The site on this target, the toxin component of a Treponema toxin-antitoxin system, mixes greasy side chains with charged ones and exposed backbone. A binder must cover the nonpolar surface while compensating any polar group it strips of water. Here the binder is a nanobody. All structures and outcomes below are a model's predictions, plausible but untested by experiment.

Target sequence: MMVVHGKFEWDSNKNEINIKKHGLSFDAILEVFNDPYFIEKIDIEHSTLKEERLIGIGSLNGFVIITIVYTERDRTRLISSRLATKKEEAFYYEQRKNFNC

Starting nanobody: EVQLVESGGGLVQPGGSLRLSCAASGVTFRIYAAGWFRQAPGKGREFVATHRILSTIARTNYADSVKGRFTISRDNAGNSVYLQMNSLRAEDTAVYYCLFVLRDEADSWKLYYYWGQGTQVTVSS

The predicted pose of the binder on its target:
């Protein structure tokens, strides 16, 4: 079942799986996309000819770094979300230093 | 060598408008993002607006203090970024810096950051 939340959307079953697996509900992490330091790239390994998947890394509340897998359609469709790994968090803060030259 | 040329700053009365431009030359990598930051006297550099591009998708983000008043845009070729500033206030007085972020062709996590030299915006009666 597709849930629509403003400019975002997600499958309710994937949200339930994400909560069970990672402890995060998709509606709780939407603000990460408003992080001015949000970094995203194409997820080449998990993209198909018909669906380009993206990986984003950003901050929730300024301290919690979140990794999101999503795709873009008319809305941003969330696929999974979890806390960033230590490597991902370190990468995020390394890139953030470039904004404080 | 990437070079950024900023223009459009100046003196304007409260409630007025300015349009900042930033043109990049010497770009050899794909532009991932462009944006505007500002620095008021005695303060750190703060985020104003960004325009990120990945594949065919573009995203804009604004600082809360400028939402509804400022609009970031870019030309179709993507080598210029603009900031339309409306309903200007005294607290918008700052040096405005443009930023371009380029993505390496071989390593998608490798980003290159280029800053302009800044253009002064002064909002005063």
């Amino acid at each position: 079942m597709m849930v629509v939340h403003g400019k975002f959307e997600w499958d309710s079953n994937k949200n339930e799986i994400n909560i069970k697996k990672h402890g995060l509900s998709f509606d709780a992490i939407l603000e990460v996309f408003n992080d001015p330091y949000f970094i995203e790239k194409i997820d080449i390994e998990h993209s198909t000819l018909k669906e380009e998947r993206l990986i984003g890394i950003g901050s929730l509340n300024g301290f919690v770094i979140i990794t999101i897998v999503y795709t873009e359609r008319d809305r941003t469709r969330l696929i999974s979300s979890r806390l960033a790994t230590k490597k991902e968090e370190a990468f995020y803060y390394e890139q953030r230093k470039n904004f404080n030259c | 060598e990437v070079q950024l040329v900023e223009s459009g700053g100046g003196l304007v009365q409260p409630g007025g408008s300015l349009r900042l431009s930033c043109a990049a030359s010497g770009v050899t990598f794909r532009i991932y993002a462009a944006g505007w930051f500002r620095q008021a006297p005695g303060k750190g550099r703060e985020f104003v607006a960004t325009h990120r591009i990945l594949s065919t998708i573009a995203r804009t983000n604004y600082a809360d203090s400028v939402k509804g008043r400022f609009t970031i845009s870019r030309d179709n070729a993507g080598n210029s970024v603009y900031l339309q500033m409306n309903s200007l206030r005294a607290e918008d007085t700052a040096v405005y810096y443009c930023l371009f972020v380029l993505r390496d062709e071989a390593d998608s996590w490798k980003l290159y950051y280029y800053w302009g030299q800044g253009t002064q915006v002064t909002v005063s009666s």

Numbering is sequential along each chain, rather than by an antibody scheme. Every swap is in the binder, is made on the best design so far, and is kept only if predicted binding improves.

## Step 1: Tyr32 and Tyr113

With Tyr32 to Asp and Tyr113 to His, predicted binding weakens. Tyr32, in CDR1, had hydrogen-bonded to the target's backbone at Phe38 and Glu40, while Tyr113, in CDR3, touched target Gln95, Asn98 and Phe99. The variant has no reliable pose, and neither swap can be singled out.

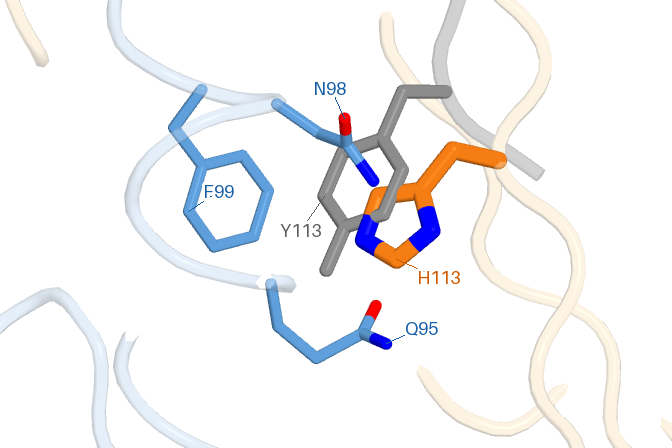
Tyr113 to His near target Gln95, Asn98 and Phe99, with the old side chain gray, the new orange and the target blue. The close-ups each come from a single predicted structure, whose polar contacts are dashed; the text goes by what most predictions agree on, which may be fewer bonds.

## Step 2: Tyr113

Against the best design so far, Tyr113 to Phe likely wins on binding and is kept. The hydrogen bond to target Gln95 disappears, but the ring still rests on Asn98 and Phe99. Perhaps the hydroxyl never repaid the cost of shedding its water.

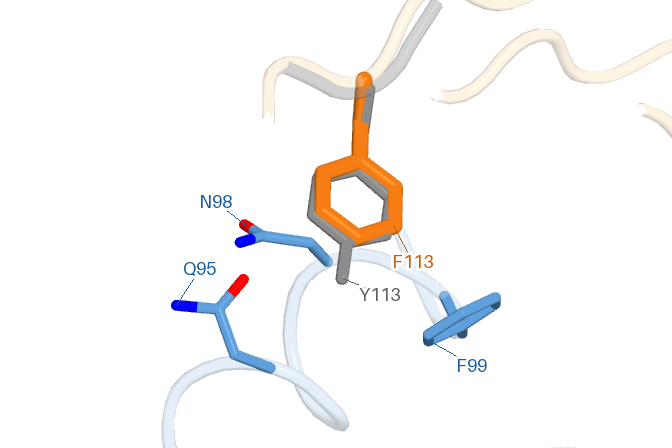
Tyr113 to Phe near target Gln95, Asn98 and Phe99.

## Step 3: Ala106

Ala106 to Pro makes for a better predicted binder and carries forward. Alanine had no lasting contact, whereas proline packs against target Ile42 and forms a backbone hydrogen bond with it. Binder Asp107 also reaches target Lys41 and Ile44. Proline may stiffen CDR3 in a shape that fits this strand.

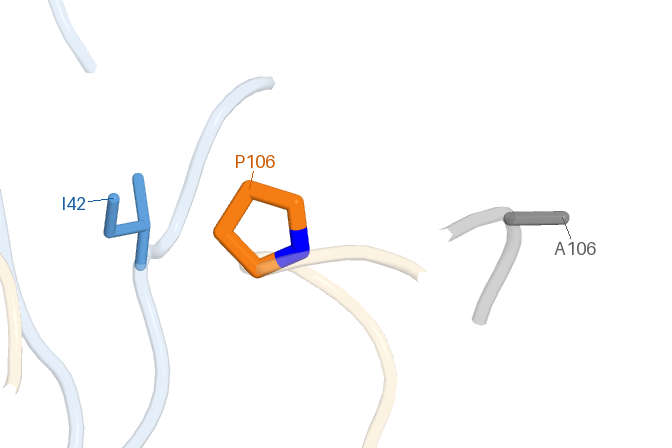
Ala106 to Pro near target Ile42, with the old binder laid onto the new pose.

## Step 4: Ala33 and Thr56

Versus the best design so far, Ala33 to Leu with Thr56 to Ile is predicted to bind far better, and both stay. Neither old residue held a contact. Leu33 now reaches target Phe99, while Ile56, in CDR2, lies against target Glu72 and hydrogen-bonds to it through its own backbone. Either or both could explain the gain.

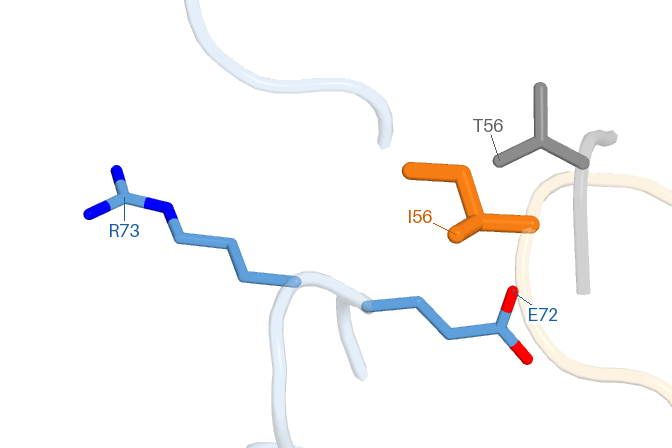
Thr56 to Ile near target Glu72 and Arg73.

## Step 5: Ile57

With Ile57 to Asn, predicted binding holds steady. Isoleucine packed on target Glu72 and Arg75; asparagine instead hydrogen-bonds to Glu72 and the Arg73 backbone. Binder Arg52 also trades its salt bridge with target Glu40 for backbone hydrogen bonds. These exchanges seem to balance.

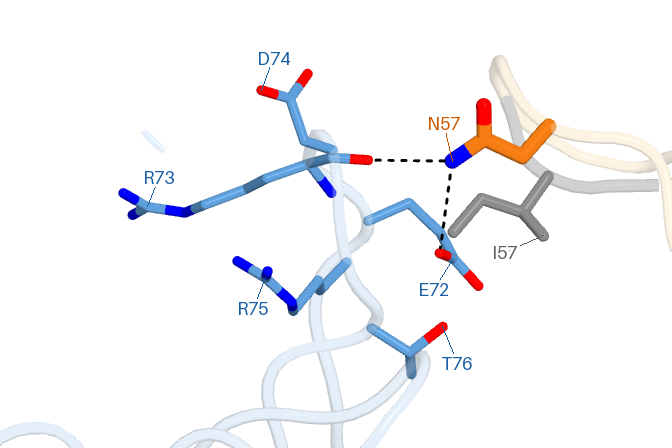
Ile57 to Asn near target Glu72, Arg73 and Arg75.

## Step 6: Leu33 and Leu54

Against the best design so far, Leu33 to Pro with Leu54 to Val likely loses heavily on binding. Valine keeps leucine's contacts, including target Glu40, Lys41 and Ile42, but proline loses target Phe99. That makes proline, which may also distort the binder's backbone, the likelier cause.

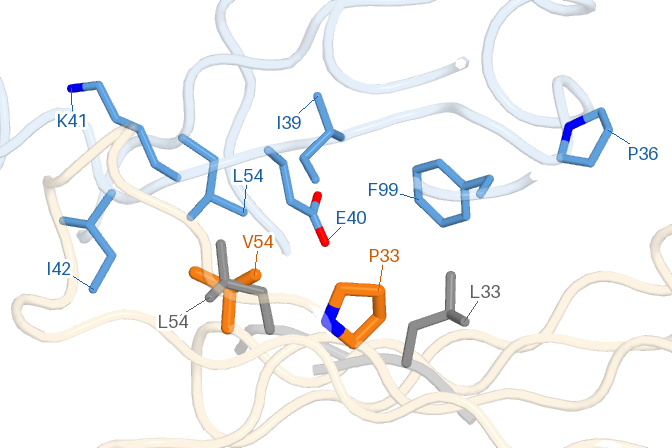
Leu33 to Pro and Leu54 to Val near target Glu40, Lys41, Ile42 and Phe99.

## Step 7: Ile56 and Ser108

Ile56 to Val with Ser108 to Asp makes for an essentially unchanged binder in the model. Valine preserves both interactions with target Glu72. Binder residue 108 only grazes target Lys41 either way, so the added negative charge finds no salt bridge.

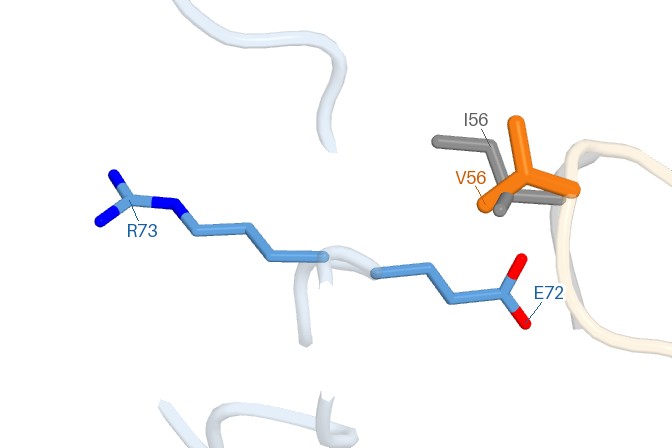
Ile56 to Val near target Glu72 and Arg73.

## Step 8: Leu33 and Ser108

Versus the best design so far, Leu33 to Ala with Ser108 to Asp is expected to bind worse. Alanine falls short of target Phe99, while aspartate again just brushes target Lys41. Since Asp108 appeared harmless in step 7, losing leucine probably causes the drop.

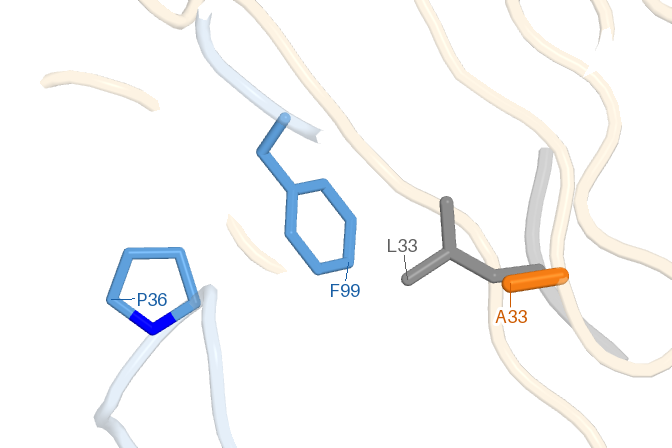
Leu33 to Ala near target Pro36 and Phe99.

## Step 9: Arg52 and Phe113

With Arg52 to Gly and Phe113 to Leu, predicted binding weakens sharply. Arg52, in CDR2, had engaged target Phe33, Phe38 and Glu40, and Phe113 had covered target Asn98 and Phe99. No trustworthy pose remains to show which loss matters more.

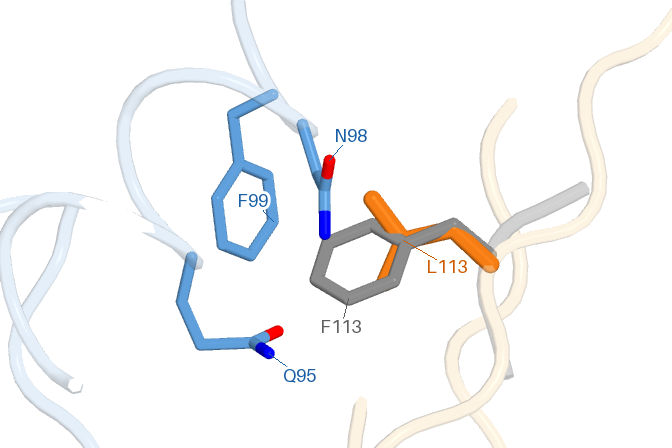
Phe113 to Leu near target Gln95, Asn98 and Phe99.

## Step 10: Leu111

Against the best design so far, Leu111 to Arg likely wins on binding and is adopted. Leucine only skimmed target Ile39 and Gln95. Arginine packs on Ile39 and hydrogen-bonds to the target's Glu40 backbone, a bond that binder Arg103 gives up. Its long stem and polar tip seem suited to this mixed surface, though new framework contacts with target Asn100 and Cys101 may also help.

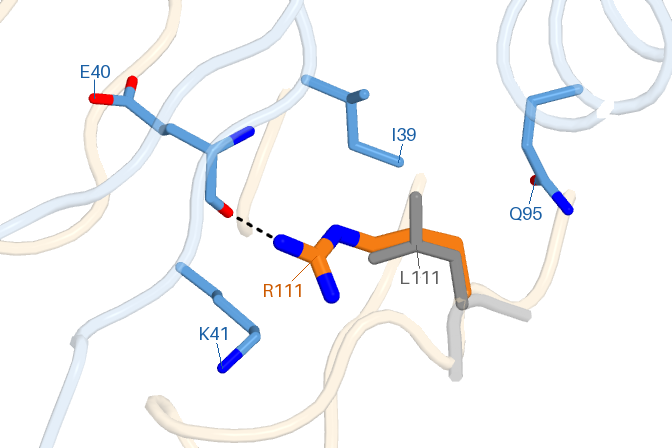
Leu111 to Arg near target Ile39, Glu40 and Gln95.

## Step 11: Leu54 and Pro106

Leu54 to Asp with Pro106 to Phe makes for a far worse predicted binder. Both old residues touched target Ile42, and the model now finds no dependable pose. Aspartate might repel target Glu40, and phenylalanine might unsettle CDR3, but the effects cannot be separated.

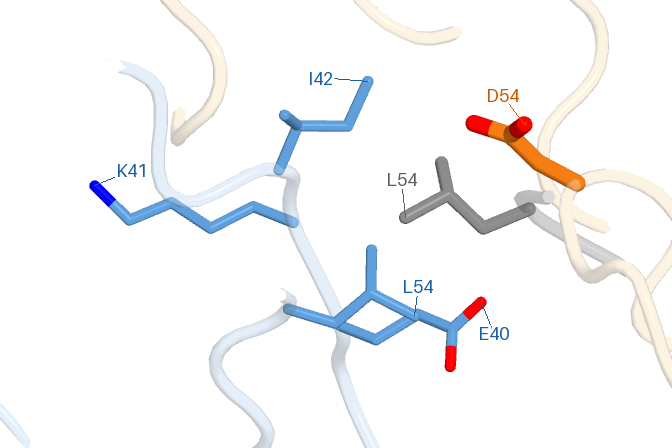
Leu54 to Asp near target Glu40, Lys41 and Ile42.

## Step 12: Leu99

Versus the best design so far, Leu99 to Ile is predicted to bind about equally well. Both isomers pack against target Phe99, and binder Val101 now joins in. Either branching pattern apparently provides enough nonpolar cover.

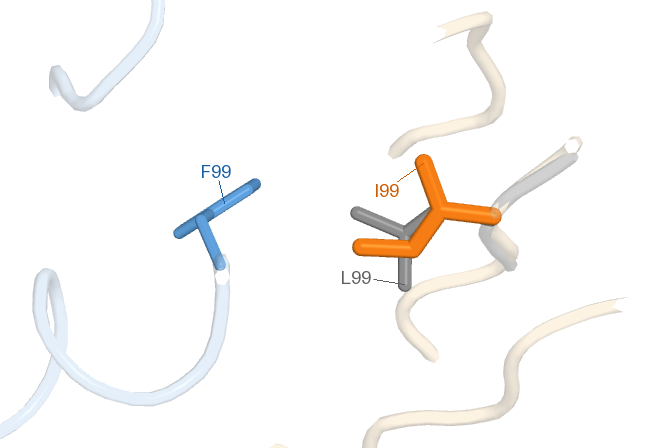
Leu99 to Ile near target Phe99.

## Step 13: Arg52

With Arg52 to Phe, predicted binding weakens greatly. The ring still meets target Phe38 but cannot hydrogen-bond to the Phe33 backbone or pair with Glu40. Binder Arg59 picks up that salt bridge, yet binder Leu33 loses target Phe99. Arg52 probably helps seat the whole interface through its polar tip.

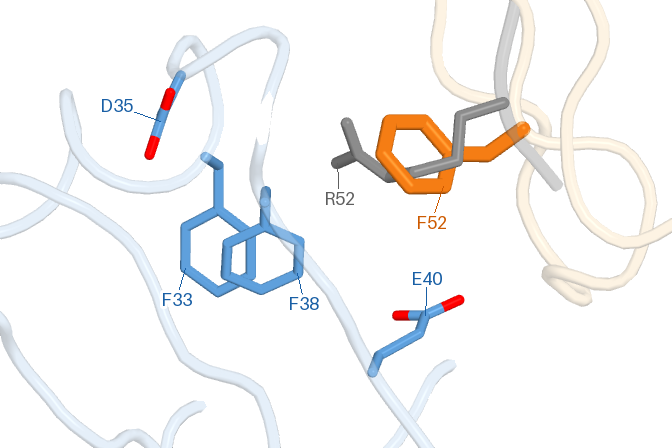
Arg52 to Phe near target Phe33, Phe38 and Glu40.

## Step 14: Phe113

Against the best design so far, Phe113 to Ile likely loses on binding. Isoleucine still touches target Asn98 and Phe99, so its contacts alone do not explain the result. A flat ring may fit more snugly, and framework contacts with target Asn100 and Cys101 also fall away.

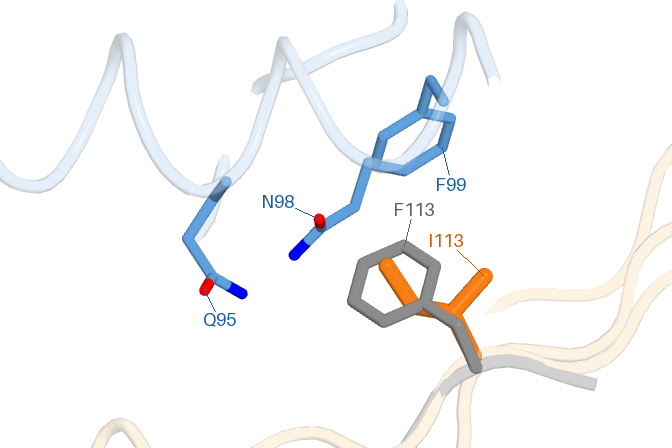
Phe113 to Ile near target Gln95, Asn98 and Phe99.

## Step 15: Ile57 and Asp107

Ile57 to Phe with Asp107 to Val makes for a binder of about the same predicted strength. The ring extends its reach to target Arg73 and Asp74, while valine touches target Ile42 and Ile44 just as aspartate did. More contact does not necessarily bring a gain.

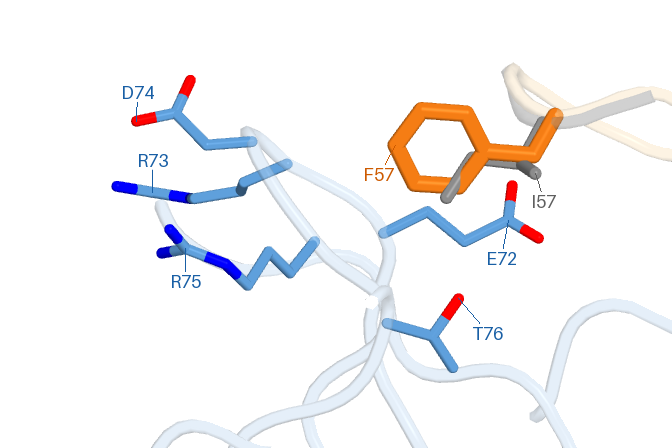
Ile57 to Phe near target Glu72, Arg73, Asp74 and Arg75.

## Step 16: Tyr32

Versus the best design so far, Tyr32 to Arg is expected to bind far worse. Tyrosine packed against target Glu40 and hydrogen-bonded to the backbone there and at Phe38. Arginine holds no lasting contact, despite the nearby acid. Opposite charge apparently cannot replace a precisely placed hydroxyl and ring.

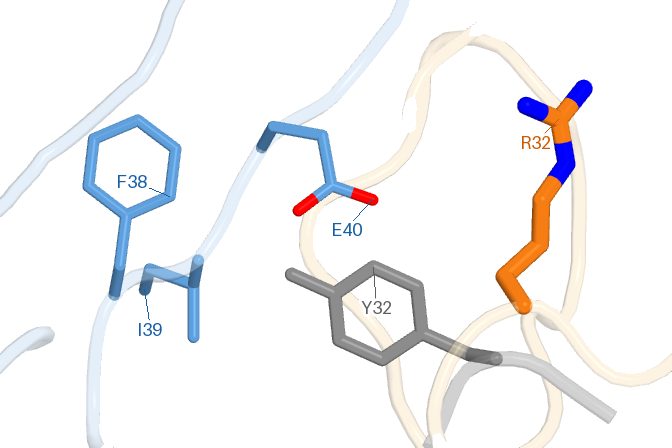
Tyr32 to Arg near target Phe38, Ile39 and Glu40.

## Step 17: Tyr32

With Tyr32 to Ile, predicted binding weakens. Isoleucine cannot form tyrosine's side-chain hydrogen bonds, and it also loses the packing on target Glu40. Nonpolar bulk alone seems insufficient here, although the contacts do not show why it costs less than arginine.

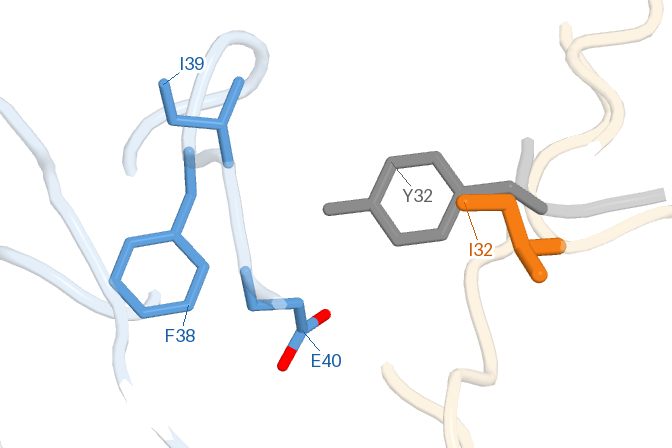
Tyr32 to Ile near target Phe38, Ile39 and Glu40.

## Step 18: Ile56

Against the best design so far, Ile56 to Leu likely ties on binding. Like valine earlier, leucine retains the packing and hydrogen bond with target Glu72. That bond comes from the binder's backbone, which may explain the tolerance for different aliphatic shapes.

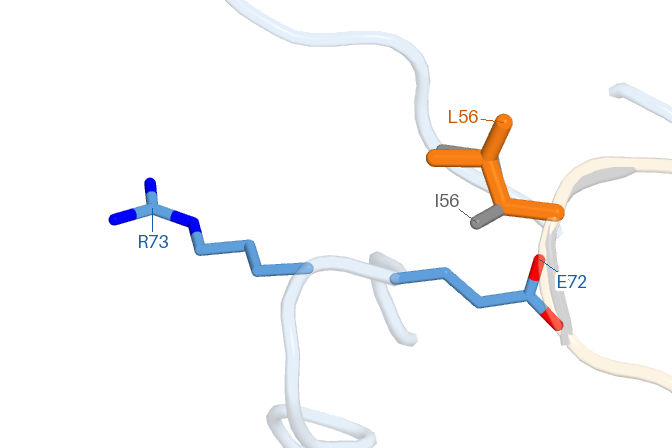
Ile56 to Leu near target Glu72 and Arg73.

## Step 19: Leu54

Leu54 to Gly makes for a worse predicted binder. Leucine covered target Glu40, Lys41 and Ile42, whereas glycine scarcely reaches Glu40, and binder Arg52 loses its salt bridge there. Removing the side chain probably leaves a gap and loosens CDR2.

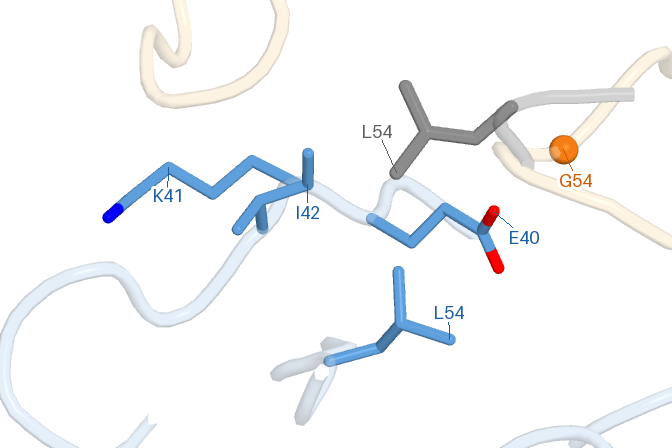
Leu54 to Gly near target Glu40, Lys41 and Ile42.

## The resulting design

The best design overall comes from step 10 and combines Ala33 to Leu, Thr56 to Ile, Ala106 to Pro, Leu111 to Arg and Tyr113 to Phe. It is predicted to bind far better than the starting nanobody, with a confidently modelled interface.

Final nanobody: EVQLVESGGGLVQPGGSLRLSCAASGVTFRIYLAGWFRQAPGKGREFVATHRILSIIARTNYADSVKGRFTISRDNAGNSVYLQMNSLRAEDTAVYYCLFVLRDEPDSWKRYFYWGQGTQVTVSS

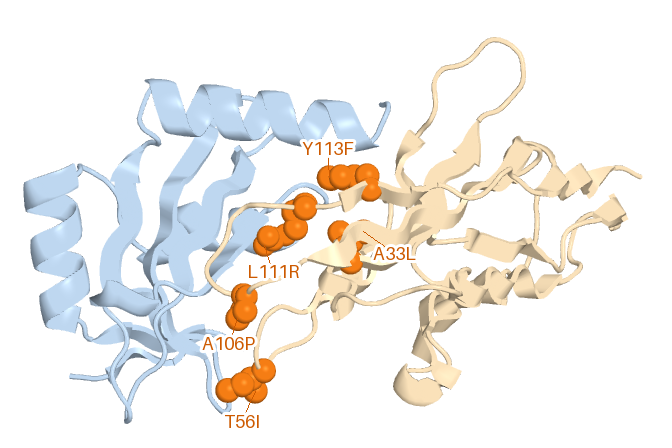
The final complex, with the target pale blue, the binder pale orange and side chains that differ from the start as orange spheres.

## What this target wants

Along the target's Phe38 to Ile42 stretch, the predictions favor well-placed hydrogen bonds supported by packing. The binder supplies these through Tyr32, Arg52 and Arg111, with Leu54 as nonpolar cover and Pro106 against target Ile42. Binder Trp109 also packs broadly here, though no swap tests it.

Around target Phe99, the predictions favor nonpolar side chains: leucine at binder position 33, leucine or isoleucine at 99, and phenylalanine at 113. Near target Glu72 they are more permissive, accepting several aliphatic residues at binder position 56 and either polar or nonpolar ones at 57.

They argue against replacing the binder's Tyr32 or Arg52, removing the side chain at 54, putting isoleucine at 113 and, less certainly, putting alanine or proline at 33. Avoid adding a charge merely because an opposite one lies nearby, since the side chain must also reach its partner in a suitable geometry.